Biochemist: The target is the ribonuclease VapC from Sphingomonadales: MTSIGPGRCCSVTDLRVAPRFLLDSNICIYLLEALSDRARHRAESCALGEVVTSAVVYAEVLRGVDPADGHAMRAMRAFFDLITPLPFDTTAAEAYQRLPFRRGRFDRLIGAHALALRLTVVTANVSDYADIPGLSVENWTQ

The starting design is a 64-residue minibinder: MSFKERLKEFYKELIEIAKEAYEEGKIDEDKYSRYLYGYLYGLPYDLSLEEFIEKFEELIKENQ

Predicted starting complex, target first:
């Protein structure tokens, strides 16, 4: 604990290093639904603060949940309290402008967000990101 | 608390949420068992719900 200062809210974010990994939607689902032991084990090797996601991923995952399902919503909130969705800002939007276009693909926005922040995308489908120059990609399911 | 420990606490909470949903009739026995199976790593998934619950409780005791 090297960064605790006066007036800071005590939360999960009080214990952190710089982010390294940005989880895509499928990896978030795998962790949330306990569908991949390998992804969980790999995540467990990370330091607090290294694993984040995008507000674009958060939006995509929430689209799959009935907002009237209180149990599912509680699970979502607990997961994303741990795996923070970072805001998609104008810097990410400028990175998005420079990517190869693919109609209807959220992976373009997610890859742009990771590229703008110099983070590694974590995905079960590395081919979805293979055409993005300069982007580091890992598959934690294998 | 480490990230590993926080992730473990998330999965314990996920199982409690699943238990509540099951008791309310919102999910069935197979779905509740799946969350327990995912937490317990490598156990046969053909165990009964009661067997999964017993294994989960044993694991929680051992890790205290």
């Amino acid at each position: 604990m090297t960064s605790i200062g006066p007036g800071r809210c005590c939360s999960v974010t009080d214990l952190r290093v710089a982010p390294r990994f940005l989880l895509d939607s499928n990896i978030c689902i795998y962790l949330l639904e306990a569908l991949s032991d390998r992804a969980r084990h790999r995540a467990e090797s990370c330091a607090l603060g290294e694993v984040v996601t995008s507000a674009v991923v958060y939006a995509e995952v929430l689209r799959g949940v009935d907002p009237a399902d209180g149990h599912a919503m509680r699970a979502m909130r607990a997961f994303f309290d741990l795996i923070t969705p970072l805001p998609f800002d104008t810097t990410a939007a400028e990175a998005y402008q420079r990517l190869p276009f693919r109609r209807g693909r959220f992976d373009r926005l997610i890859g742009a967000h990771a590229l703008a922040l110099r983070l590694t995308v974590v995905t079960a489908n590395v081919s979805d990101y293979a055409d993005i120059p300069g982007l580091s990609v890992e598959n934690w399911t294998q | 608390m480490s990230f590993k420990e926080r992730l473990k606490e998330f999965y314990k909470e996920l199982i409690e949420i699943a238990k509540e949903a099951y008791e309310e009739g919102k999910i069935d026995e197979d779905k509740y068992s799946r969350y327990l199976y995912g937490y317990l790593y490598g156990l046969p998934y053909d165990l009964s719900l009661e067997e999964f619950i017993e294994k989960f409780e044993e694991l929680i005791k051992e890790n205290q």

How does it sit?

Structural biologist: Every structure and every effect on binding here is computed, with nothing measured. The binder's first helix lies along the target. Its Phe3 rests in a largely hydrophobic patch including target Leu48, Val51 and Leu82, Phe10 lies against target Ala78 and Phe79, and Tyr11 hydrogen-bonds to the backbone of target Leu31. Farther along, the helix meets target His71 and Arg74. The second helix reaches target Glu33, and the following loop touches target Asp37, Arg40 and His41.

Biochemist: What does valine in place of binder Ile15 do?

Structural biologist: The modelled interface improves, and this design becomes the current lead. Neither side chain keeps a contact with the target from this first-helix position, so the contacts don't explain the gain.

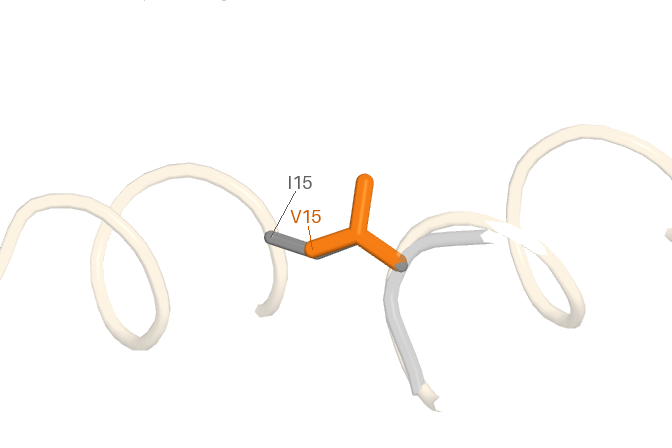
Valine in place of Ile15, with the old side chain gray and the new one orange; target residues, otherwise blue, are too distant to appear. Only one of the repeated predictions is pictured each time, with dashes for its possible hydrogen bonds; the text goes by what most predictions agree on, which may be fewer bonds.

Biochemist: And tryptophan in place of Met1, histidine in place of Phe10 and glycine in place of Arg34?

Structural biologist: That design comes out far behind in the prediction, with no reliable placement on the target. Binder Met1 and Arg34 only graze the surface in the current lead, whereas Phe10 lies against target Ala78, Phe79 and Leu82. Polar histidine may suit that patch poorly, and glycine may loosen the second helix, but the effects can't be separated.

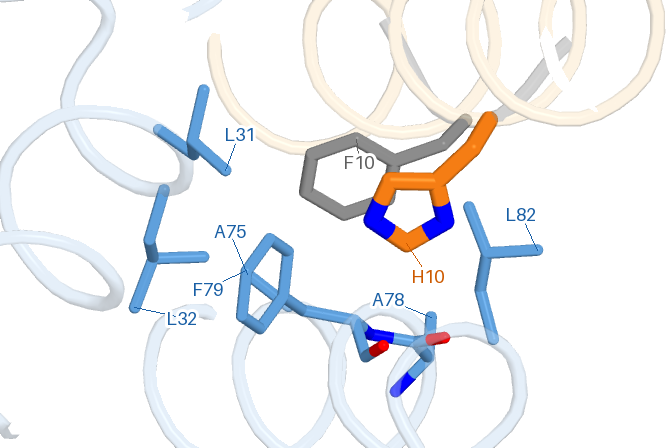
Histidine in place of Phe10, with target Ala78, Phe79 and Leu82.

Biochemist: What about arginine in place of Glu24?

Structural biologist: The modelled interface deteriorates. Glutamate, late in the first helix, hydrogen-bonds to target His71, while arginine hardly reaches it. Losing that bond is the likely cost.

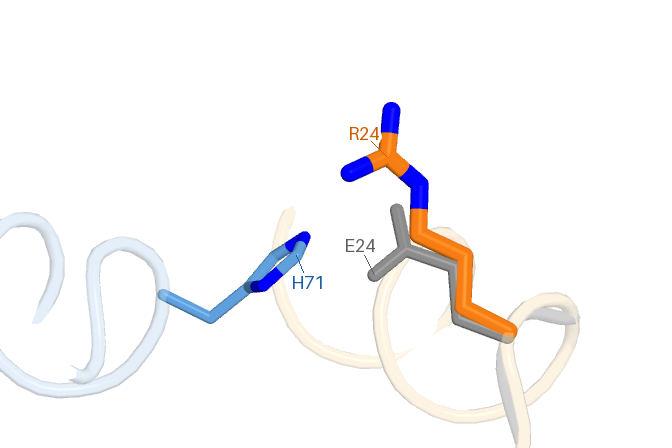
Arginine in place of Glu24, with target His71.

Biochemist: Leucine in place of Phe3, with phenylalanine in place of Tyr35?

Structural biologist: The prediction is about level, so the current lead stays. Leucine keeps much of the hydrophobic patch but loses target Ala43 and Ile83, while binder Leu7 picks up target Ala43 and Glu44. In the second helix, phenylalanine lacks the hydroxyl that bonds to target Glu33, though it rests against that residue and neighboring Ala34. Gains and losses may cancel.

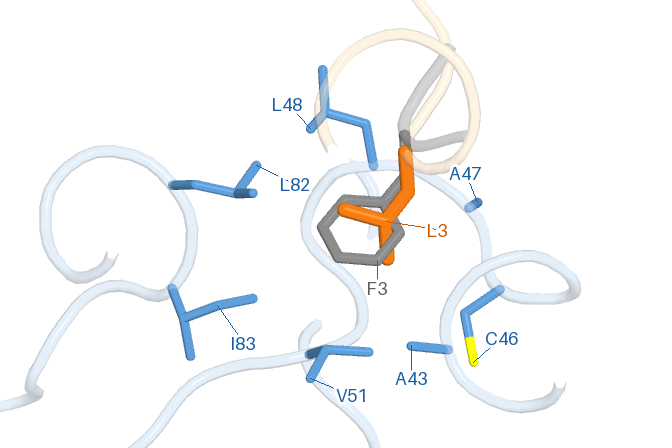
Leucine in place of Phe3, with target Leu48, Val51 and Leu82.

Biochemist: How about aspartate in place of Glu29, glutamate in place of Leu43 and lysine in place of Tyr45?

Structural biologist: This comes out ahead in the prediction, and all three replacements join Val15 in the current lead. None of the old residues holds a target contact, but the new loop lysine forms a salt bridge with target Asp37. Binder Arg34 also settles against target Ala34. The charge pair is a plausible cause, although the other two replacements could contribute without touching the target.

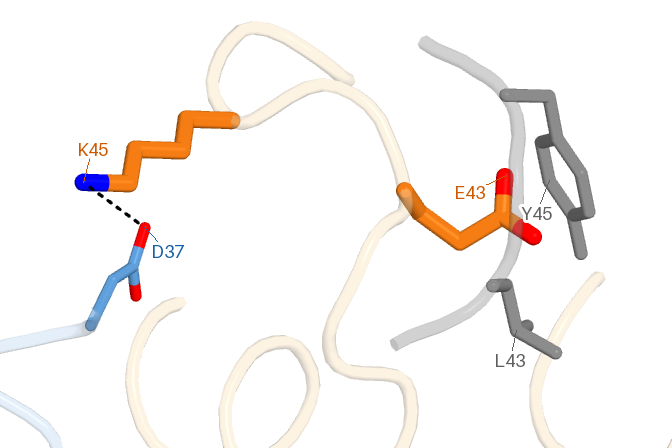
Lysine in place of Tyr45 and glutamate in place of Leu43, with target Asp37 and the old binder laid onto the new pose.

Biochemist: Arginine in place of Ile17, and histidine in place of Arg34?

Structural biologist: The modelled interface deteriorates sharply. Isoleucine lies against target His71, Arg74 and Ala75, and arginine there brings a positive charge close to that Arg74. Histidine keeps hydrogen bonds to the target backbone but gives up the salt bridge with target Glu33. Both changes look electrostatically unfavorable.

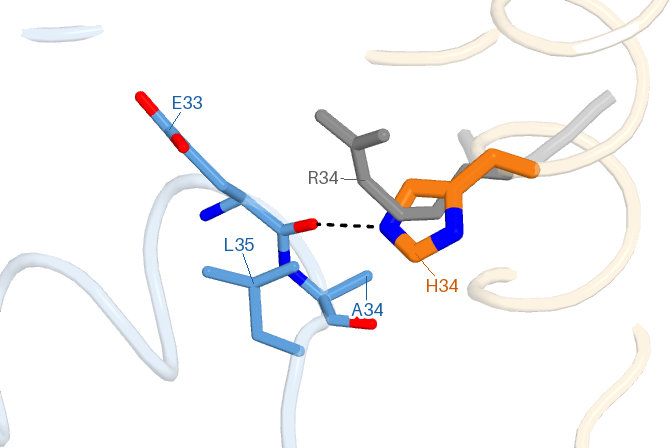
Histidine in place of Arg34, with target Glu33, Ala34 and Leu35.

Biochemist: What of leucine in place of Phe3, leucine in place of Ala21 and isoleucine in place of Phe52?

Structural biologist: It falls far behind in the prediction. Binder Leu3 again loses target Ile83, Leu21 touches target His71 as alanine does, and position 52, in the third helix, stays off the interface. Since Leu3 is tolerated in an earlier design, the other replacements are suspects, perhaps through altered packing within the binder. The contacts give no clear answer.

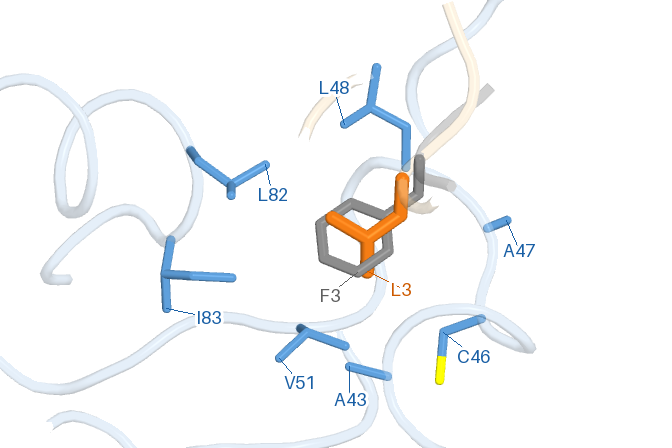
Leucine in place of Phe3, with target Ala43, Val51 and Ile83.

Biochemist: Asparagine in place of Phe10, plus aspartate in place of Tyr41?

Structural biologist: The modelled interface deteriorates greatly. Asparagine trades the ring's contacts with target Leu32, Ala78 and Phe79 for a hydrogen bond to the Ala78 backbone. In the loop, aspartate loses tyrosine's packing against target Asp37 and Arg40 and sits near the like-charged target Glu44. The salt bridge from binder Lys45 disappears too. Small polar groups seem poor substitutes for these rings.

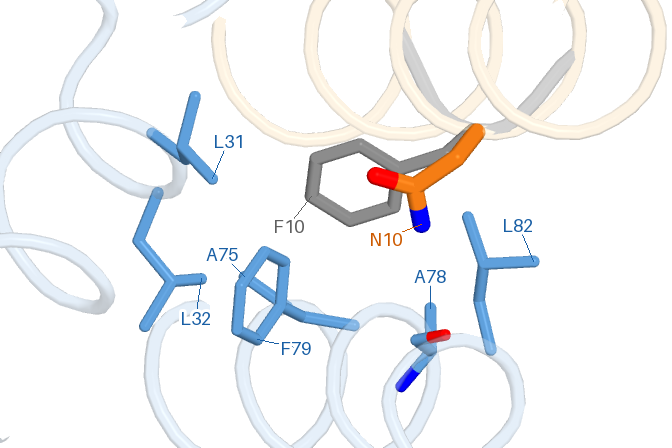
Asparagine in place of Phe10, with target Leu32, Ala78 and Phe79.

Biochemist: And glycine in place of Leu7 with threonine in place of Ile17?

Structural biologist: That comes out behind in the prediction. Leucine covers target Ala43, Glu44 and Leu82, while glycine only brushes the last. Threonine likewise just skims target His71 and Arg74, where isoleucine fits closely. Both replacements remove nonpolar surface from the first helix, and new contacts between binder Met1 and target Leu48 apparently don't compensate.

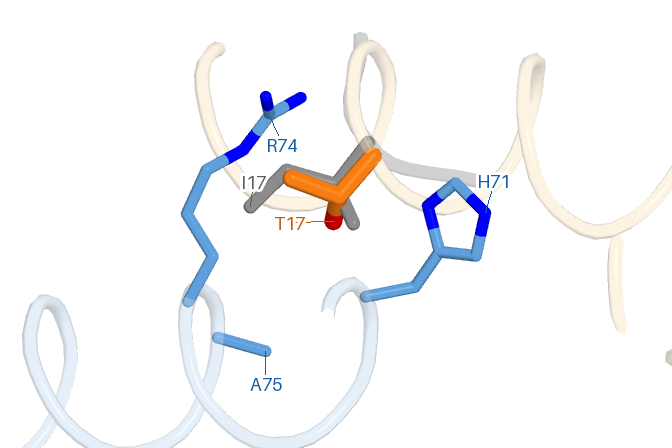
Threonine in place of Ile17, with target His71, Arg74 and Ala75.

Biochemist: Histidine in place of Phe3, isoleucine in place of Leu14 and arginine in place of Lys45?

Structural biologist: The outcome is essentially unchanged, and none is carried forward. Histidine covers less of the hydrophobic patch but hydrogen-bonds to the backbone of target Ala43. Isoleucine makes firmer contact with target Ala75. Arginine preserves the salt bridge to target Asp37 and adds a bond to the backbone of target Ala34. These additions may offset the lost packing.

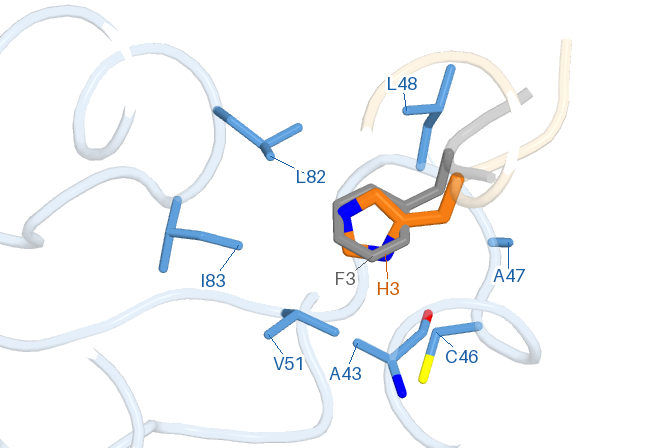
Histidine in place of Phe3, with target Ala43, Leu48 and Val51.

Biochemist: What happens with alanine in place of Phe3 and tyrosine in place of Arg34?

Structural biologist: The design lands far behind in the prediction. Alanine scarcely reaches the patch that phenylalanine fills. Tyrosine loses arginine's salt bridge and backbone hydrogen bond to target Glu33, and binder Tyr35 lets go of that glutamate as well. Two separate anchors weaken together, and either could be responsible.

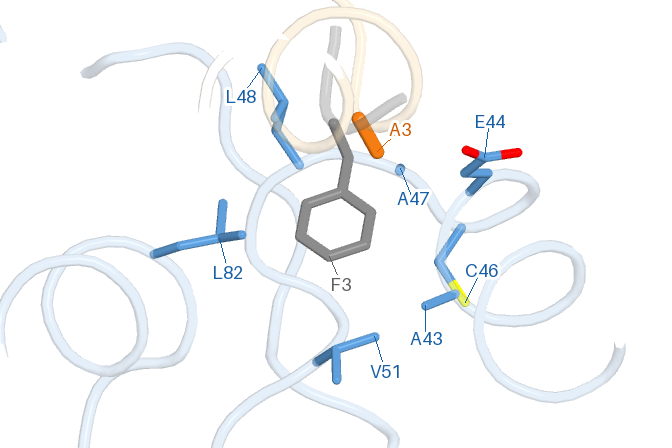
Alanine in place of Phe3, with target Ala43, Leu48 and Val51.

Biochemist: Tyrosine in place of both Phe10 and Ile17?

Structural biologist: The modelled interface improves, and both replacements enter the current lead. Binder Tyr10 keeps a ring against target Leu32 and Phe79 and adds a hydrogen bond to the Leu32 backbone. Binder Tyr17 keeps target His71 but shifts from Arg74 and Ala75 to Asp69 and Ala72. Meanwhile, binder Glu13 takes over from Glu20 as the salt-bridge partner of target Arg74. Adding a polar bond while retaining packing may help, but neither tyrosine can be credited alone.

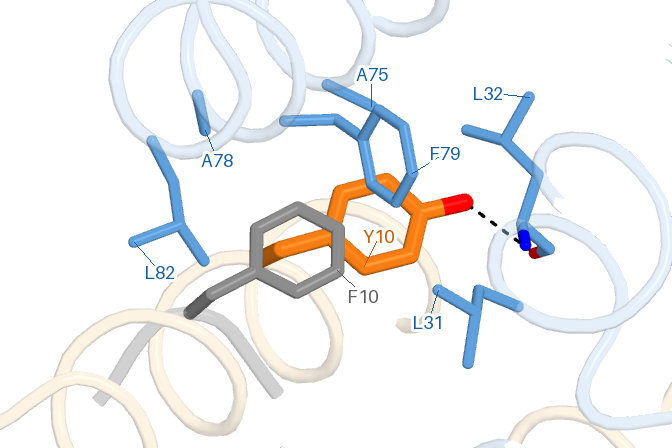
Tyrosine in place of Phe10, with target Leu32, Ala75 and Phe79.

Biochemist: Tryptophan in place of Arg6, serine in place of Tyr17 and valine in place of Arg34?

Structural biologist: There is a large deterioration in the modelled interface. Tryptophan spreads over target Leu48, Asp81 and Leu82 but forfeits a salt bridge with target Asp14. Serine retains only target His71, and valine only target Ala34, abandoning the bridge to target Glu33. The extra aromatic surface seems insufficient to repay those losses.

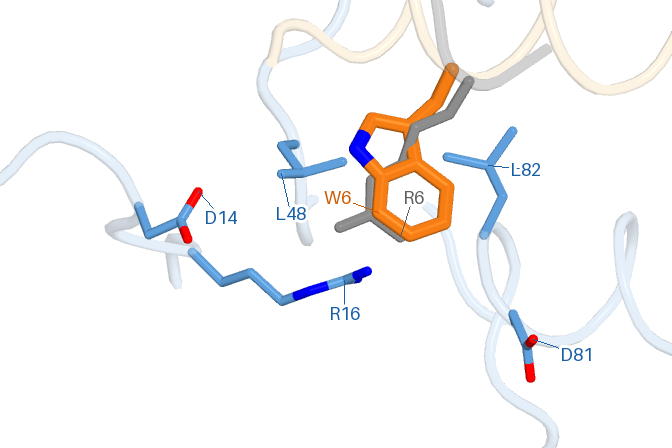
Tryptophan in place of Arg6, with target Asp14, Leu48, Asp81 and Leu82.

Biochemist: How does valine in place of Tyr11 fare with phenylalanine in place of Lys45?

Structural biologist: It comes out far behind in the prediction, and its position on the target is uncertain. In the current lead, tyrosine bonds to the backbone of target Leu31 and lies against target Ala34 and Arg40, while lysine pairs with target Asp37. Neither nonpolar newcomer can supply those polar interactions, which may explain the drop.

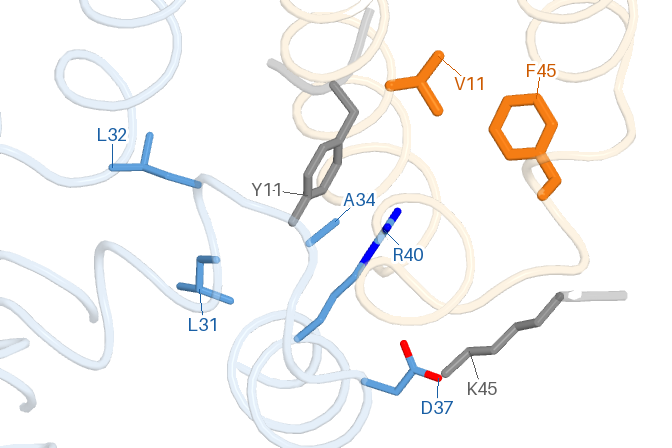
Valine in place of Tyr11 and phenylalanine in place of Lys45, laid onto the earlier design's pose, with target Leu31, Asp37 and Arg40.

Biochemist: Phenylalanine in place of Tyr10, alanine in place of Glu20 and glutamate in place of Lys45?

Structural biologist: The modelled interface deteriorates steeply. Phenylalanine keeps the packing but loses the bond to target Leu32, alanine touches target His71 without glutamate's hydrogen bond, and the charge reversal breaks the bridge to target Asp37. Any of these losses could matter.

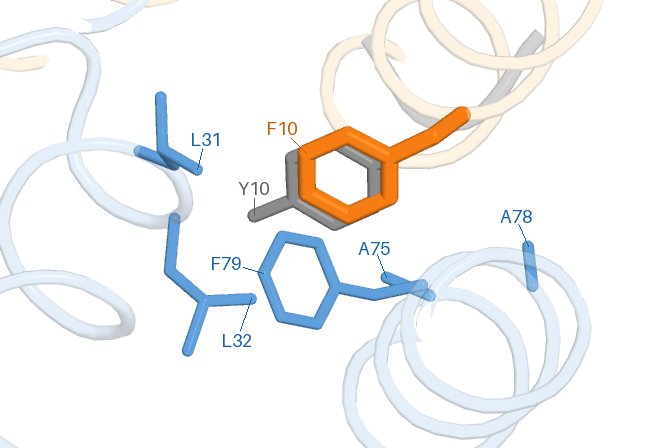
Phenylalanine in place of Tyr10, with target Leu32, Ala78 and Phe79.

Biochemist: What about tyrosine in place of Phe3 and methionine in place of Arg6?

Structural biologist: That design finishes far behind in the prediction. Tyrosine stays in the patch and even bonds to the backbone of target Gly49 and Val51. Methionine keeps target Leu82 but cannot form arginine's salt bridge with target Asp14, and the bridge from binder Glu13 to target Arg74 also goes. The lost charge pairs, or the cost of burying a hydroxyl, may outweigh the new bonds.

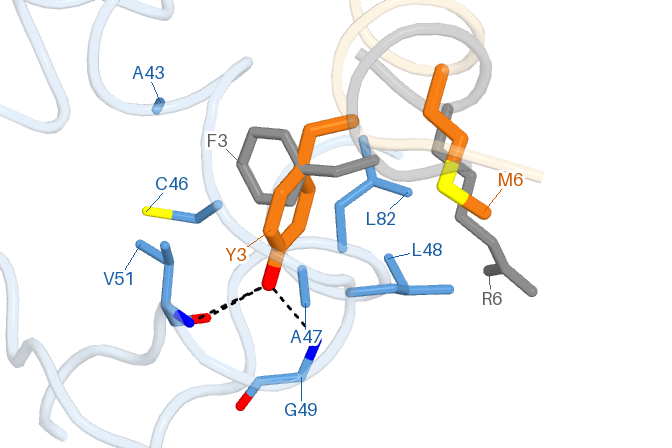
Tyrosine in place of Phe3 and methionine in place of Arg6, with target Gly49, Val51 and Leu82.

Biochemist: Histidine in place of Leu7, with lysine in place of Arg34?

Structural biologist: The prediction puts it far behind and offers no trustworthy arrangement of the complex. Histidine may be too polar where leucine meets target Leu82. Lysine keeps the charge, but may not reproduce arginine's hold on both the side chain and backbone of target Glu33. Both explanations are tentative.

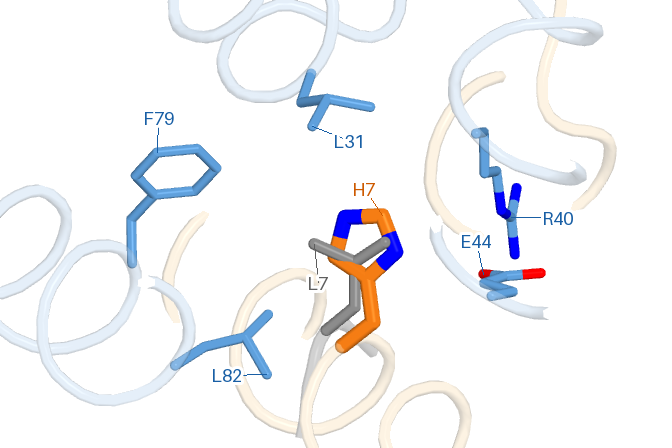
Histidine in place of Leu7, with target Glu44, Phe79 and Leu82.

Biochemist: Tryptophan in place of Tyr11, and phenylalanine in place of Tyr37?

Structural biologist: The modelled interface deteriorates severely, leaving no dependable pose. Binder Tyr37, in the second helix, only grazes target Asp37 and Arg40, so suspicion falls more on position 11. Tryptophan is bulkier and lacks the hydroxyl for bonding to target Leu31, though that replacement isn't isolated.

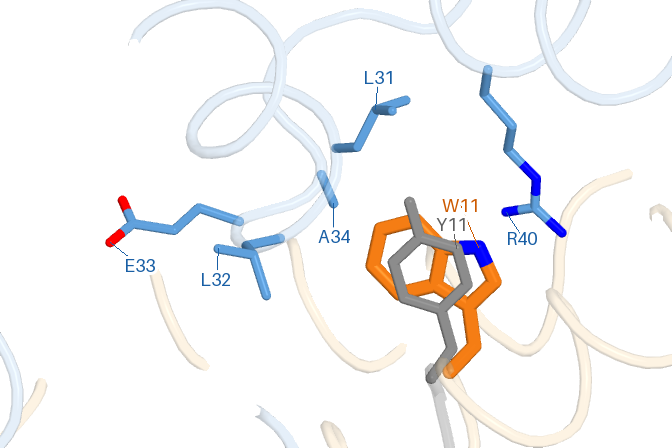
Tryptophan in place of Tyr11, with target Leu31, Ala34 and Arg40.

Biochemist: And glutamate in place of Lys45 by itself?

Structural biologist: It comes out far behind in the prediction. The salt bridge to target Asp37 vanishes, and glutamate finds no lasting partner, probably because the two acids repel. This reversal alone is enough for a large loss, so it could account for much of the earlier drop involving it.

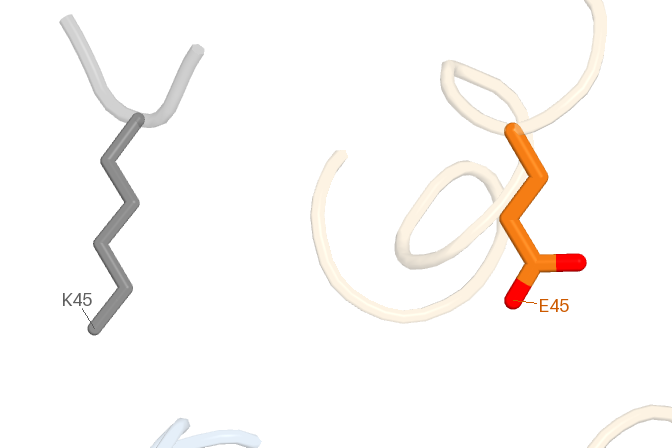
Glutamate in place of Lys45, with the old binder laid onto the new pose and no target residue near enough to draw.

Biochemist: Which design is best overall?

Structural biologist: The one carrying Tyr10, Val15, Tyr17, Asp29, Glu43 and Lys45. It comes out far ahead of the start in the prediction, with a confidently modelled interface. Its sequence is: MSFKERLKEYYKELVEYAKEAYEEGKIDDDKYSRYLYGYLYGEPKDLSLEEFIEKFEELIKENQ

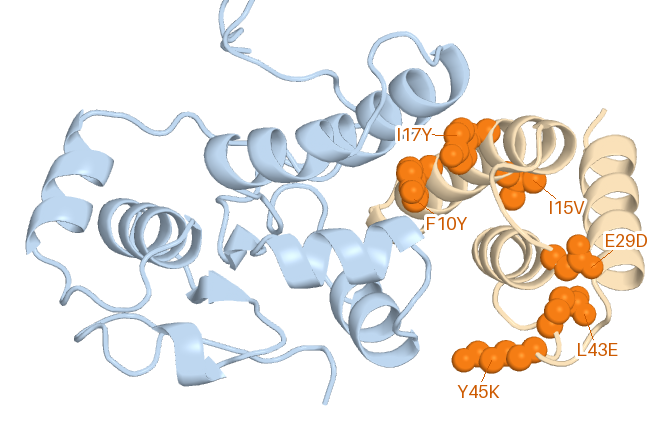
The whole final complex, with the target pale blue, the binder pale orange and side chains that differ from the start as orange spheres.

Biochemist: So what does this target want from a binder?

Structural biologist: The predictions favor a helix presenting nonpolar and aromatic side chains, flanked by matched charges. Binder Phe3 and Leu7 cover the patch around target Leu82, with leucine or histidine at position 3 tolerated in some combinations. Tyrosines at binder positions 10 and 11 combine packing with hydrogen bonds to the backbone of target Leu32 and Leu31, and another at 17 covers the area around target His71.

They also favor positive side chains facing the target's acids: binder Arg6 at Asp14, Arg34 at Glu33 and, with the most direct support, Lys45 at Asp37, where arginine may also serve. Glutamates at binder positions 13, 20 and 24 suit the region of target His71 and Arg74.

The things to avoid are like charges facing each other, small residues at the main packing positions, and giving up a salt bridge for nonpolar contact. Most replacements come in groups, so these preferences are firmer as a pattern than at any single position.